The target is a DsrH family protein from Methanothrix.

Target sequence: MGPVVFLVDSPPYSYERAFGALNAAAVCLPIGSAVALYADGVYLALADQRGHLAGLLYAYPEIDVFAHEPSMAERGLLSCDLLDRVEMLDDLEFVERIKSFRAMVVM

Starting nanobody, numbered sequentially along the chain: DVQLQASGGGSVQAGGSLRLSCVASQNLDRFSRLGWYRQVPGSQRERVALIARGIARYAGSVEGRFTISRDNAKNSIYLQMNNLKPEDSAVYYCRASRNRIYWGQGTQVTVSS

Computed backbone of the complex, before any changes:
């Protein structure tokens, strides 16, 4: 089984889905895993956020995390600091990055 | 803080060449994406060329004519533009990013027929 990317498109105020995606990515680390942040999921990437999500990302430094830049732009977030390990990708590279994984799971 | 200084723009006749340079105030390895964008007044900036994960990619309109490159020792990103066309006229901006986006100040390229 090859590497898996978990697509998160839910807002940060629905922590159950964000926690689910991060925990699933952590379980899949031995085969390779990443979290893709899209639409309202991009709020998870903000460096100045309260809650357990930053702690979960800190606990699993091996999980690649990337965010959809157009989704950030639509929400006025391009001037915000993201968590250090979150990579901001434009639309073309976001799609290409997802395609590089064996499977995508929408959370 | 990161500063990007773009240079090398100018006026050239169609078919000519220009080389743009962008000097970063920090080591280029701190960024995951290095690119050149361009903007015509009244339009959004469009990506012209990108280096990410060691791979260069180009807009279809410039493929085969433009080459992006980097020189880590000089903290510099380059765009070699060959066989220039009037539709290439724009302000060109270098961009470096990872978890934040940094832009150069822009350099004007004008191609006359």
């Amino acid at each position: 089984m090859g590497p898996v990317v978990f697509l998160v498109d839910s807002p940060p105020y629905s922590y159950e889905r964000a926690f689910g995606a991060l925990n699933a990515a952590a379980v899949c680390l031995p085969i390779g895993s990443a979290v893709a942040l899209y639409a309202d999921g991009v709020y998870l990437a903000l460096a100045d956020q309260r809650g357990h999500l930053a702690g979960l990302l800190y606990a699993y430094p091996e999980i690649d995390v990337f965010a959809h830049e157009p989704s950030m732009a639509e929400r006025g977030l391009l001037s915000c600091d993201l968590l250090d390990r979150v990579e901001m990708l434009d639309d073309l590279e976001f799609v290409e990055r997802i395609k590089s994984f064996r499977a995508m799971v929408v959370m | 803080d990161v500063q990007l200084q773009a240079s090398g723009g100018g006026s050239v006749q169609a078919g000519g060449s220009l080389r743009l340079s962008c000097v970063a105030s920090q080591n280029l390895d701190r960024f995951s994406r290095l690119g050149w964008y361009r903007q015509v007044p009244g339009s959004q900036r469009e990506r012209v060329a990108l280096i990410a994960r060691g791979i260069a990619r180009y807009a279809g309109s410039v493929e085969g004519r433009f080459t992006i490159s980097r020189d880590n020792a000089k903290n510099s990103i380059y765009l070699q533009m060959n066989n220039l066309k009037p539709e290439d006229s724009a302000v060109y901006y270098c961009r470096a990013s990872r978890n934040r986006i940094y832009w150069g100040q822009g350099t004007q390229v004008t191609v006359s027929s």

All structures and changes in binding described here are computed predictions, not laboratory measurements.

## Variant 1: S32N

Q: The binder's Ser32, in CDR1, lies against the target's Glu87 and hydrogen-bonds to it. What does S32N do?

A: Predicted affinity is lower, and the starting design remains the baseline. The variant has no reliable pose from which to read new contacts. Asparagine can also form hydrogen bonds, so its extra size may be the difficulty.

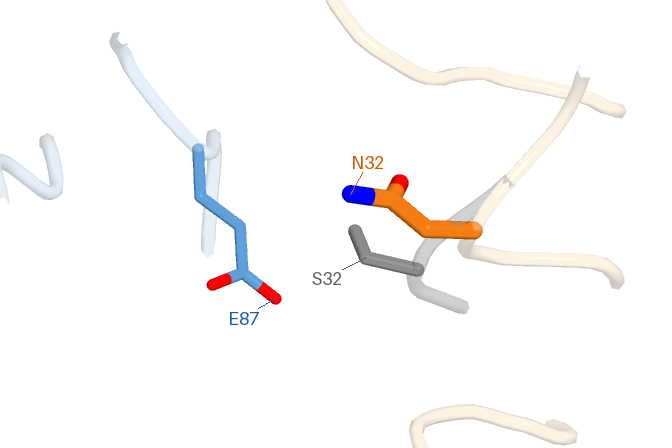
S32N near the target's Glu87, with the old side chain in gray, the new one in orange and the target in blue. In every panel, a dashed line is a polar contact in that particular model; only those that persist from model to model count as bonds in the text.

## Variant 2: R95N

Q: The binder's Arg95, in CDR3, has no consistent contact with the target. How does R95N fare?

A: It is strongly disfavored by the calculation, so Arg95 stays. The binder cannot be placed with confidence, and the contacts do not explain why. The positive charge may help attract this largely acidic site, or the arginine may support the loop's shape.

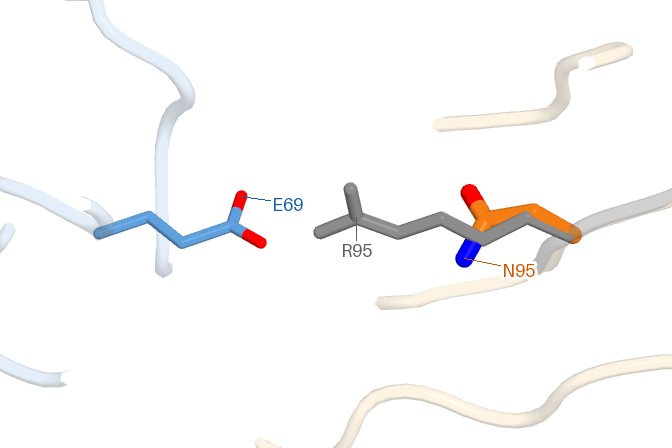
R95N laid onto the baseline pose, with the target's Glu69.

## Variant 3: R53Q and R98I

Q: The binder's Arg53, in CDR2, sits near the like-charged target Arg97. In CDR3, Arg98 rests on the target's Asp84, hydrogen-bonds to that residue's backbone and pairs backbone to backbone with Met88. What follows from R53Q with R98I?

A: Predicted affinity is much lower, and neither edit is kept. No dependable pose emerges. Losing the Asp84 contacts or shedding positive charge might outweigh any relief of repulsion, but the edits cannot be judged separately.

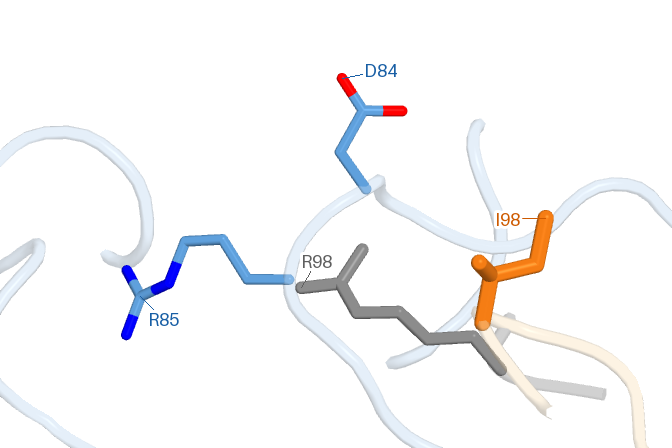
R98I beside the target's Asp84 and Arg85.

## Variant 4: R33I

Q: In CDR1, the binder's Arg33 lies against the target's Leu89 and Glu93, forming a salt bridge with the latter. What is the effect of R33I?

A: Predicted affinity is higher, and R33I enters the baseline. Ile33 keeps the Leu89 contact without the salt bridge. Elsewhere, the binder's Arg98 now touches the target's Arg85, while Ser32 loses its hydrogen bond to Glu87. A compact hydrophobic side chain plausibly suits the leucine better than a long, charged one.

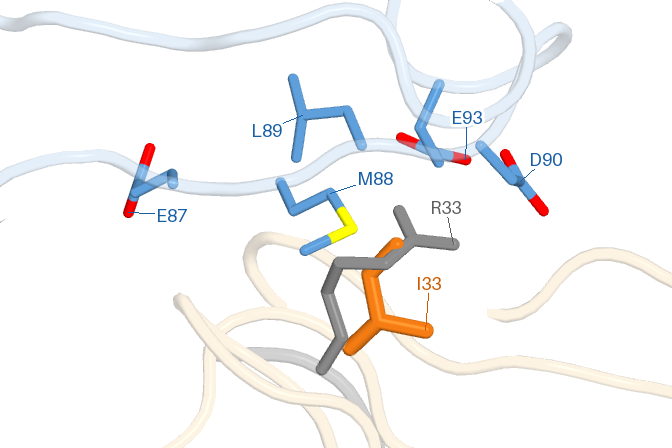
R33I with the target's Glu87, Leu89 and Glu93.

## Variant 5: I33V, R98H and N99I

Q: The binder's Ile33 touches the target's Leu89, and Arg98 touches Arg85 while bonding to the backbones of Asp84 and Met88. Its CDR3 neighbor Asn99 hydrogen-bonds to the target's Leu82 backbone. How do I33V, R98H and N99I fare together?

A: The calculation strongly disfavors them, and the baseline stands. The pose is too uncertain to interpret. Isoleucine cannot make a side-chain hydrogen bond to Leu82, which could matter, though any of the edits may be responsible.

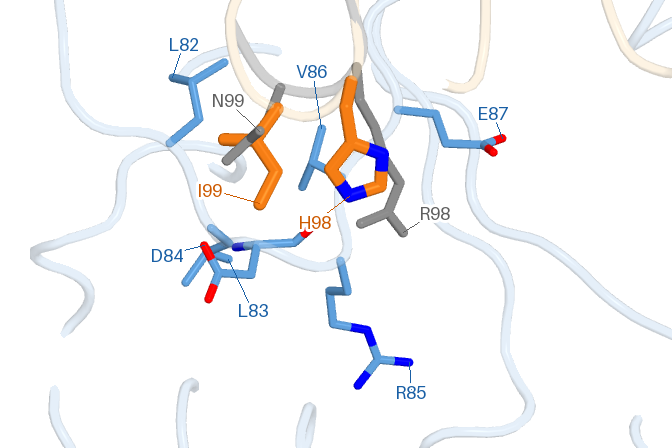
N99I and R98H laid onto the baseline pose, along target residues Leu82 to Glu87.

## Variant 6: S32N, R53K and R57S

Q: The binder's Ser32 touches the target's Glu87, and Arg53 lies against Arg97. In CDR2, Arg57 contacts the target's Leu92 and Glu96 and forms salt bridges with Glu93 and Glu96. What happens with S32N, R53K and R57S?

A: Predicted affinity is far lower, so all are discarded. There is no trustworthy pose. S32N is already disfavored alone in the starting design, and removing the Arg57 salt bridges may add to the cost.

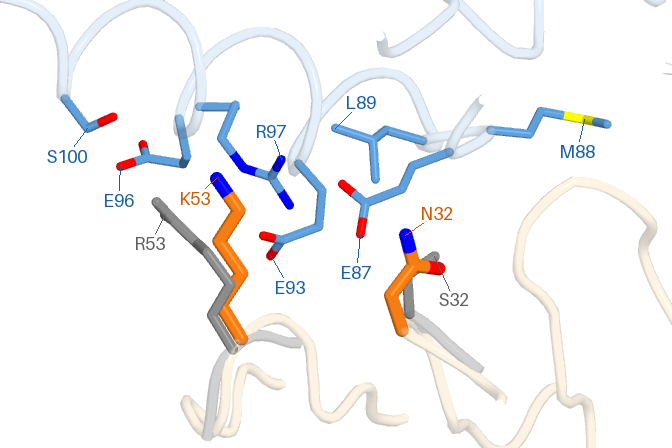
R53K and S32N laid onto the baseline pose, near the target's Glu87, Glu93 and Arg97.

## Variant 7: N99K

Q: The binder's Asn99 hydrogen-bonds to the backbone of Leu82, in a target loop. What does N99K change?

A: The edit is favored by the calculation and joins the baseline. Lys99 keeps that bond, lies along Leu82 and Asp84, and forms a salt bridge with Asp84. Lysine's length and charge probably let it serve both residues. The binder's Ser32 also regains its Glu87 bond and Arg100 bonds to the target's Leu78 and Cys80 backbones, although Arg98 lets go of Asp84 and Arg85.

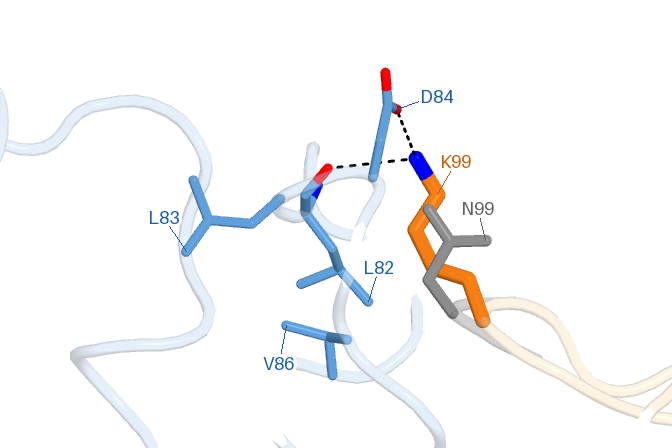
N99K beside the target's Leu82, Leu83, Asp84 and Val86.

## Variant 8: S32H

Q: The binder's Ser32 both touches and hydrogen-bonds to the target's Glu87. How does S32H compare?

A: Predicted affinity is much lower, and serine stays. The calculation settles on no reliable pose. With asparagine and histidine each disfavored as single edits, this position seems to have room only for a small side chain.

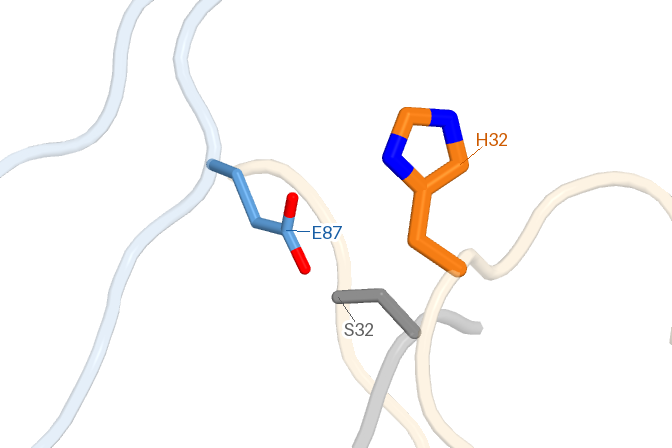
S32H next to the target's Glu87.

## Variant 9: K99P and I101F

Q: The binder's Lys99 engages the target's Leu82 and Asp84, while Ile101, also in CDR3, nestles against Glu69, Leu78 and Met88. What comes of K99P with I101F?

A: The pair is heavily disfavored by the calculation and is dropped. Its placement on the target is uncertain. Proline removes the charge and constrains the loop, and phenylalanine may be too bulky, so either could account for the result.

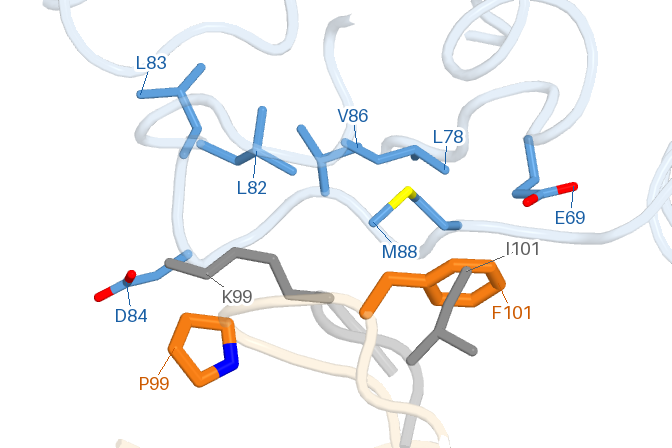
K99P and I101F with the target's Glu69, Leu78, Leu82, Asp84 and Met88.

## Variant 10: L50R

Q: The binder's Leu50, in CDR2, only grazes the target's Asp90 and Glu93. What does L50R do?

A: Predicted affinity is far lower, leaving the baseline as it is. Arg50 does form salt bridges with the target's Glu93 and Glu96, but the binder's Arg57 loses its bridge to Glu93 and Arg100 loses contact with Leu82. The new arginine may compete for partners already in use and shift the binder.

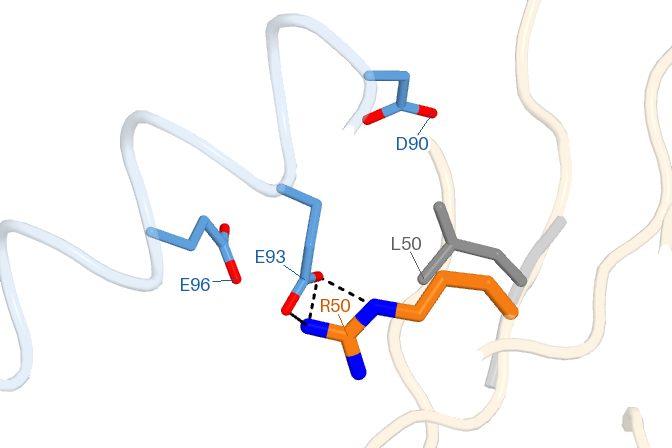
L50R near the target's Asp90, Glu93 and Glu96.

## Variant 11: L50V

Q: The binder's Leu50 sits just within reach of the target's Asp90 and Glu93. How does L50V fare?

A: Predicted affinity is about the same, and the edit is not adopted. Val50 merely brushes Glu93. Neither hydrophobic side chain appears to contribute much beside these acidic residues.

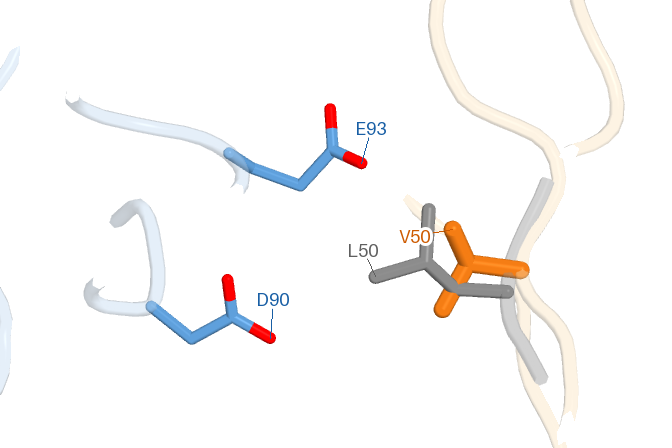
L50V near the target's Asp90 and Glu93.

## Variant 12: L50N and R100Y

Q: The binder's Leu50 skims the target's Asp90 and Glu93. In CDR3, Arg100 rests on the target's Leu82 and hydrogen-bonds to the Leu78 and Cys80 backbones. What follows from L50N with R100Y?

A: The calculation favors the pair, which becomes part of the baseline. Asn50 hydrogen-bonds to Glu93, and Tyr100 lies on Leu82 while bonding to the Cys80 and Leu82 backbones. A short, neutral polar group may suit the acidic patch, and a ring may suit the leucine, but neither edit is tested alone.

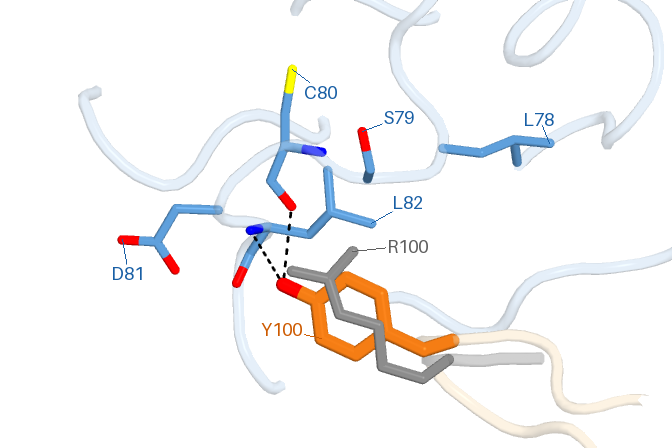
R100Y along target residues Leu78 to Leu82.

## Variant 13: R98K and K99N

Q: The binder's Arg98 pairs backbone to backbone with the target's Met88. Lys99 bonds to the target's Leu82 backbone, touches Leu82 and Asp84, and forms a salt bridge with Asp84. What happens with R98K and K99N?

A: Predicted affinity is much lower, and neither is carried forward. Lys98 keeps the Met88 bond and adds contacts with Asp84 and Arg85. Asn99 touches Asp84 and bonds to the Leu82 and Val86 backbones. The binder's Arg53 gains salt bridges with the target's Asp64 and Glu87, but Asn50 and Tyr100 lose contacts. The missing Lys99 salt bridge may outweigh the gains.

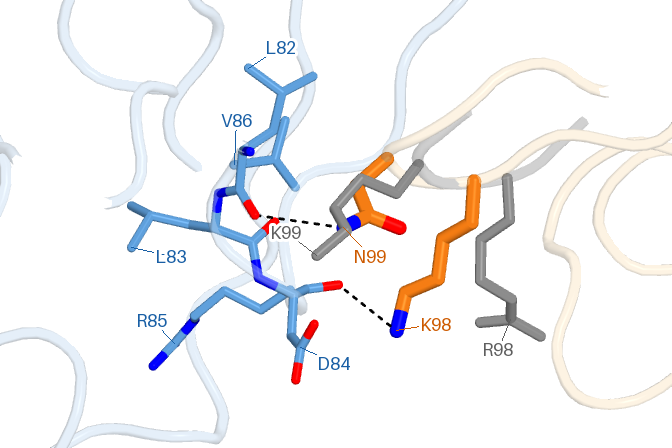
K99N and R98K along target residues Leu82 to Val86.

## Variant 14: S97N, R98K and I101L

Q: In the binder's CDR3, Ser97 lightly touches the target's Met88, Arg98 bonds to its backbone, and Ile101 contacts Glu69, Leu78 and Met88. How do S97N, R98K and I101L fare?

A: Predicted affinity is essentially unchanged, so the baseline holds. Asn97 hydrogen-bonds to the target's Glu93 and Met88 backbone, Lys98 keeps the backbone pairing, and Leu101 touches Glu69 and Met88. The binder's Arg47 gains a salt bridge to Glu96, and Arg95 trades Glu69 for Asp90 and Glu93, while Asn50 and Arg57 lose their bonds to Glu93. Gains and losses seem to cancel.

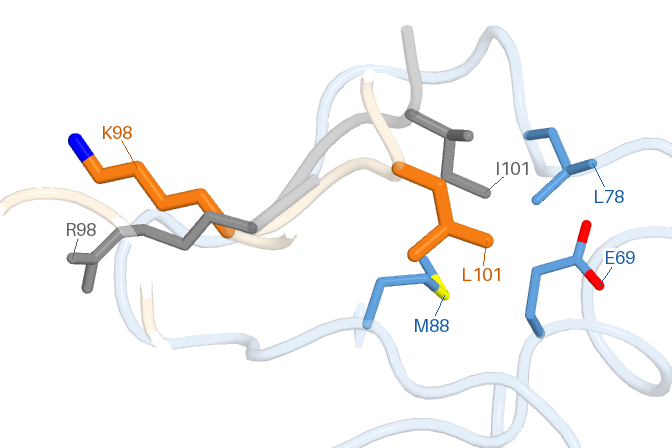
I101L and R98K with the target's Glu69, Leu78 and Met88.

## Variant 15: K99N

Q: The binder's Lys99 lies along the target's Leu82 and Asp84, with a hydrogen bond to the first and a salt bridge to the second. What does K99N do alone?

A: It is strongly disfavored by the calculation, and lysine stays. Asn99 only rests against Leu82. Elsewhere, the binder's Asn50 switches from Glu93 to Asp90 and Arg98 bonds to the Asp84 backbone, while framework residues Tyr37 and Arg47 lose their contacts with Asp90 and Leu92. Lys99 probably anchors the wider pose, and its removal could suffice to explain variant 13.

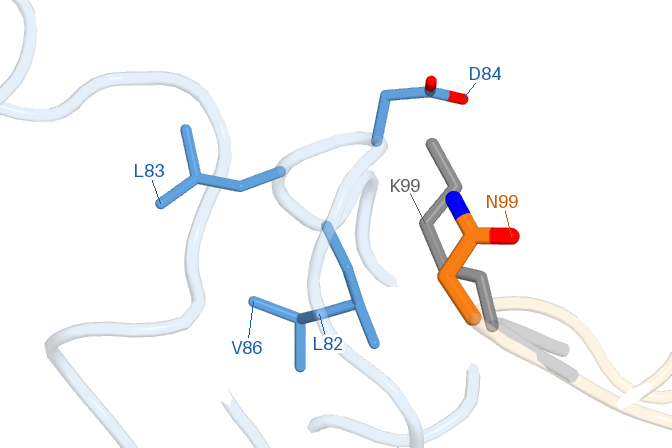
K99N beside the target's Leu82, Leu83, Asp84 and Val86.

## Variant 16: R98K

Q: The binder's Arg98 shares a backbone hydrogen bond with the target's Met88. What does R98K do alone?

A: The calculation shows no real preference, and arginine is retained. Lys98 makes the same bond, which likely explains the tie, since a main-chain contact can survive an exchange of similar side chains.

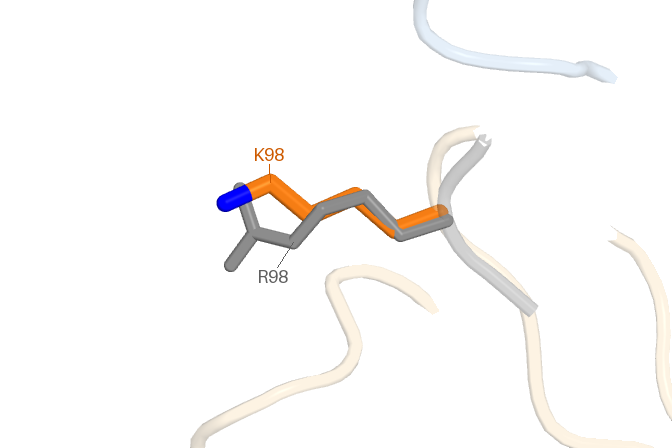
R98K, with no target residue near enough to be drawn.

## Variant 17: A52E, Y100R and I101L

Q: The binder's Ala52, in CDR2, scarcely reaches the target's Glu93. Tyr100 lies on the target's Leu82 and bonds to the Cys80 and Leu82 backbones, and Ile101 contacts Glu69, Leu78 and Met88. What comes of A52E, Y100R and I101L?

A: Predicted affinity is higher, and this variant becomes the baseline. Glu52 forms a salt bridge with the target's Arg97, despite sitting near Glu87. Arg100 touches Leu82 and bonds to the Leu78 and Cys80 backbones, and Leu101 touches Glu69 and Met88. The binder's Arg47 bridges to Glu96 and Arg95 to Asp90 and Glu93, while Asn50 and Arg57 lose their Glu93 bonds and Arg53 stops touching Arg97. Much of this rearrangement also accompanies I101L in variant 14 without benefit, which hints at Glu52 or Arg100, though neither is isolated.

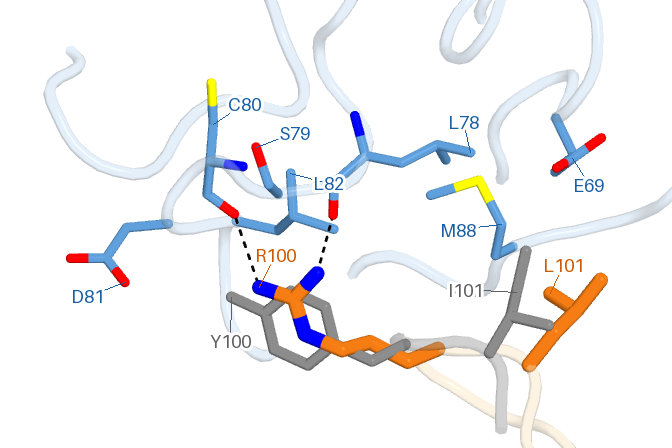
Y100R and I101L with the target's Glu69, Leu78, Cys80, Leu82 and Met88.

## Variant 18: N50Y, R53N and R95K

Q: The binder's Asn50 grazes the target's Glu93, Arg53 sits near the like-charged Arg97, and Arg95 forms salt bridges with Asp90 and Glu93. How do N50Y, R53N and R95K fare?

A: They are disfavored by the calculation and are not kept. Lys95 preserves both bridges, Tyr50 only brushes the target's Glu96, and Asn53 makes no consistent contact. These contacts do not explain the decline.

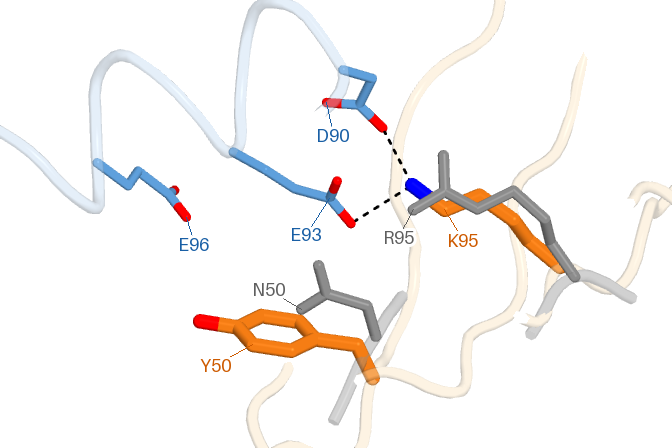
R95K and N50Y near the target's Asp90, Glu93 and Glu96.

## What the predictions favor

The best design is variant 17, which differs from the start by R33I, L50N, A52E, N99K and I101L. Its predicted affinity is far higher than the starting design's, and its interface is modelled with confidence.

Final sequence: DVQLQASGGGSVQAGGSLRLSCVASQNLDRFSILGWYRQVPGSQRERVANIERGIARYAGSVEGRFTISRDNAKNSIYLQMNNLKPEDSAVYYCRASRKRLYWGQGTQVTVSS

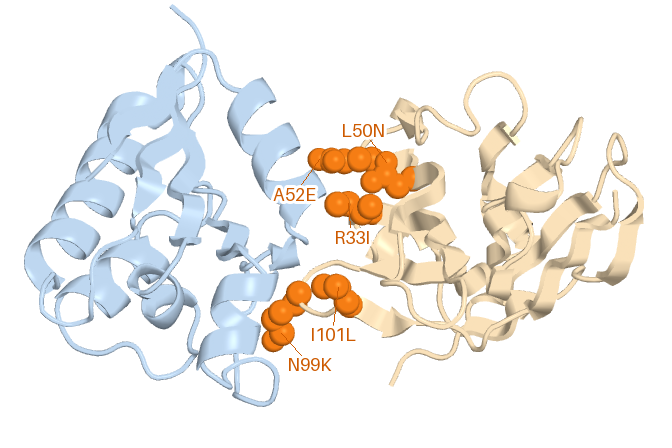
The final complex, with the target in pale blue, the binder in pale orange and the side chains that differ from the start as orange spheres.

The predictions favor a binder whose CDR3 meets this acidic surface with long, positive side chains. Lys99 has the clearest support, lying on the target's Leu82 and pairing with Asp84. Arg95 bridges to the target's Asp90 and Glu93, and arginine or lysine at position 98 supports the backbone bond to Met88. Position 100 accepts arginine or tyrosine, each able to cover Leu82 and bond to the target's loop backbone. Position 101 takes leucine or isoleucine against Glu69 and Met88.

Outside CDR3, they favor a small serine at 32 beside the target's Glu87 and a hydrophobic isoleucine at 33 near Leu89 and Glu93. A neutral asparagine at 50 and a glutamate at 52, facing the target's Arg97, are supported only in combination with other edits. In the framework, Tyr37 bonds to the target's Asp90, and Arg47 engages Leu92 and Glu96.

The calculations argue against larger residues at 32, asparagine at 95 or 99, and arginine at 50. Even on this acidic site, an added positive charge seems to help only where it leaves the rest of the interface well seated.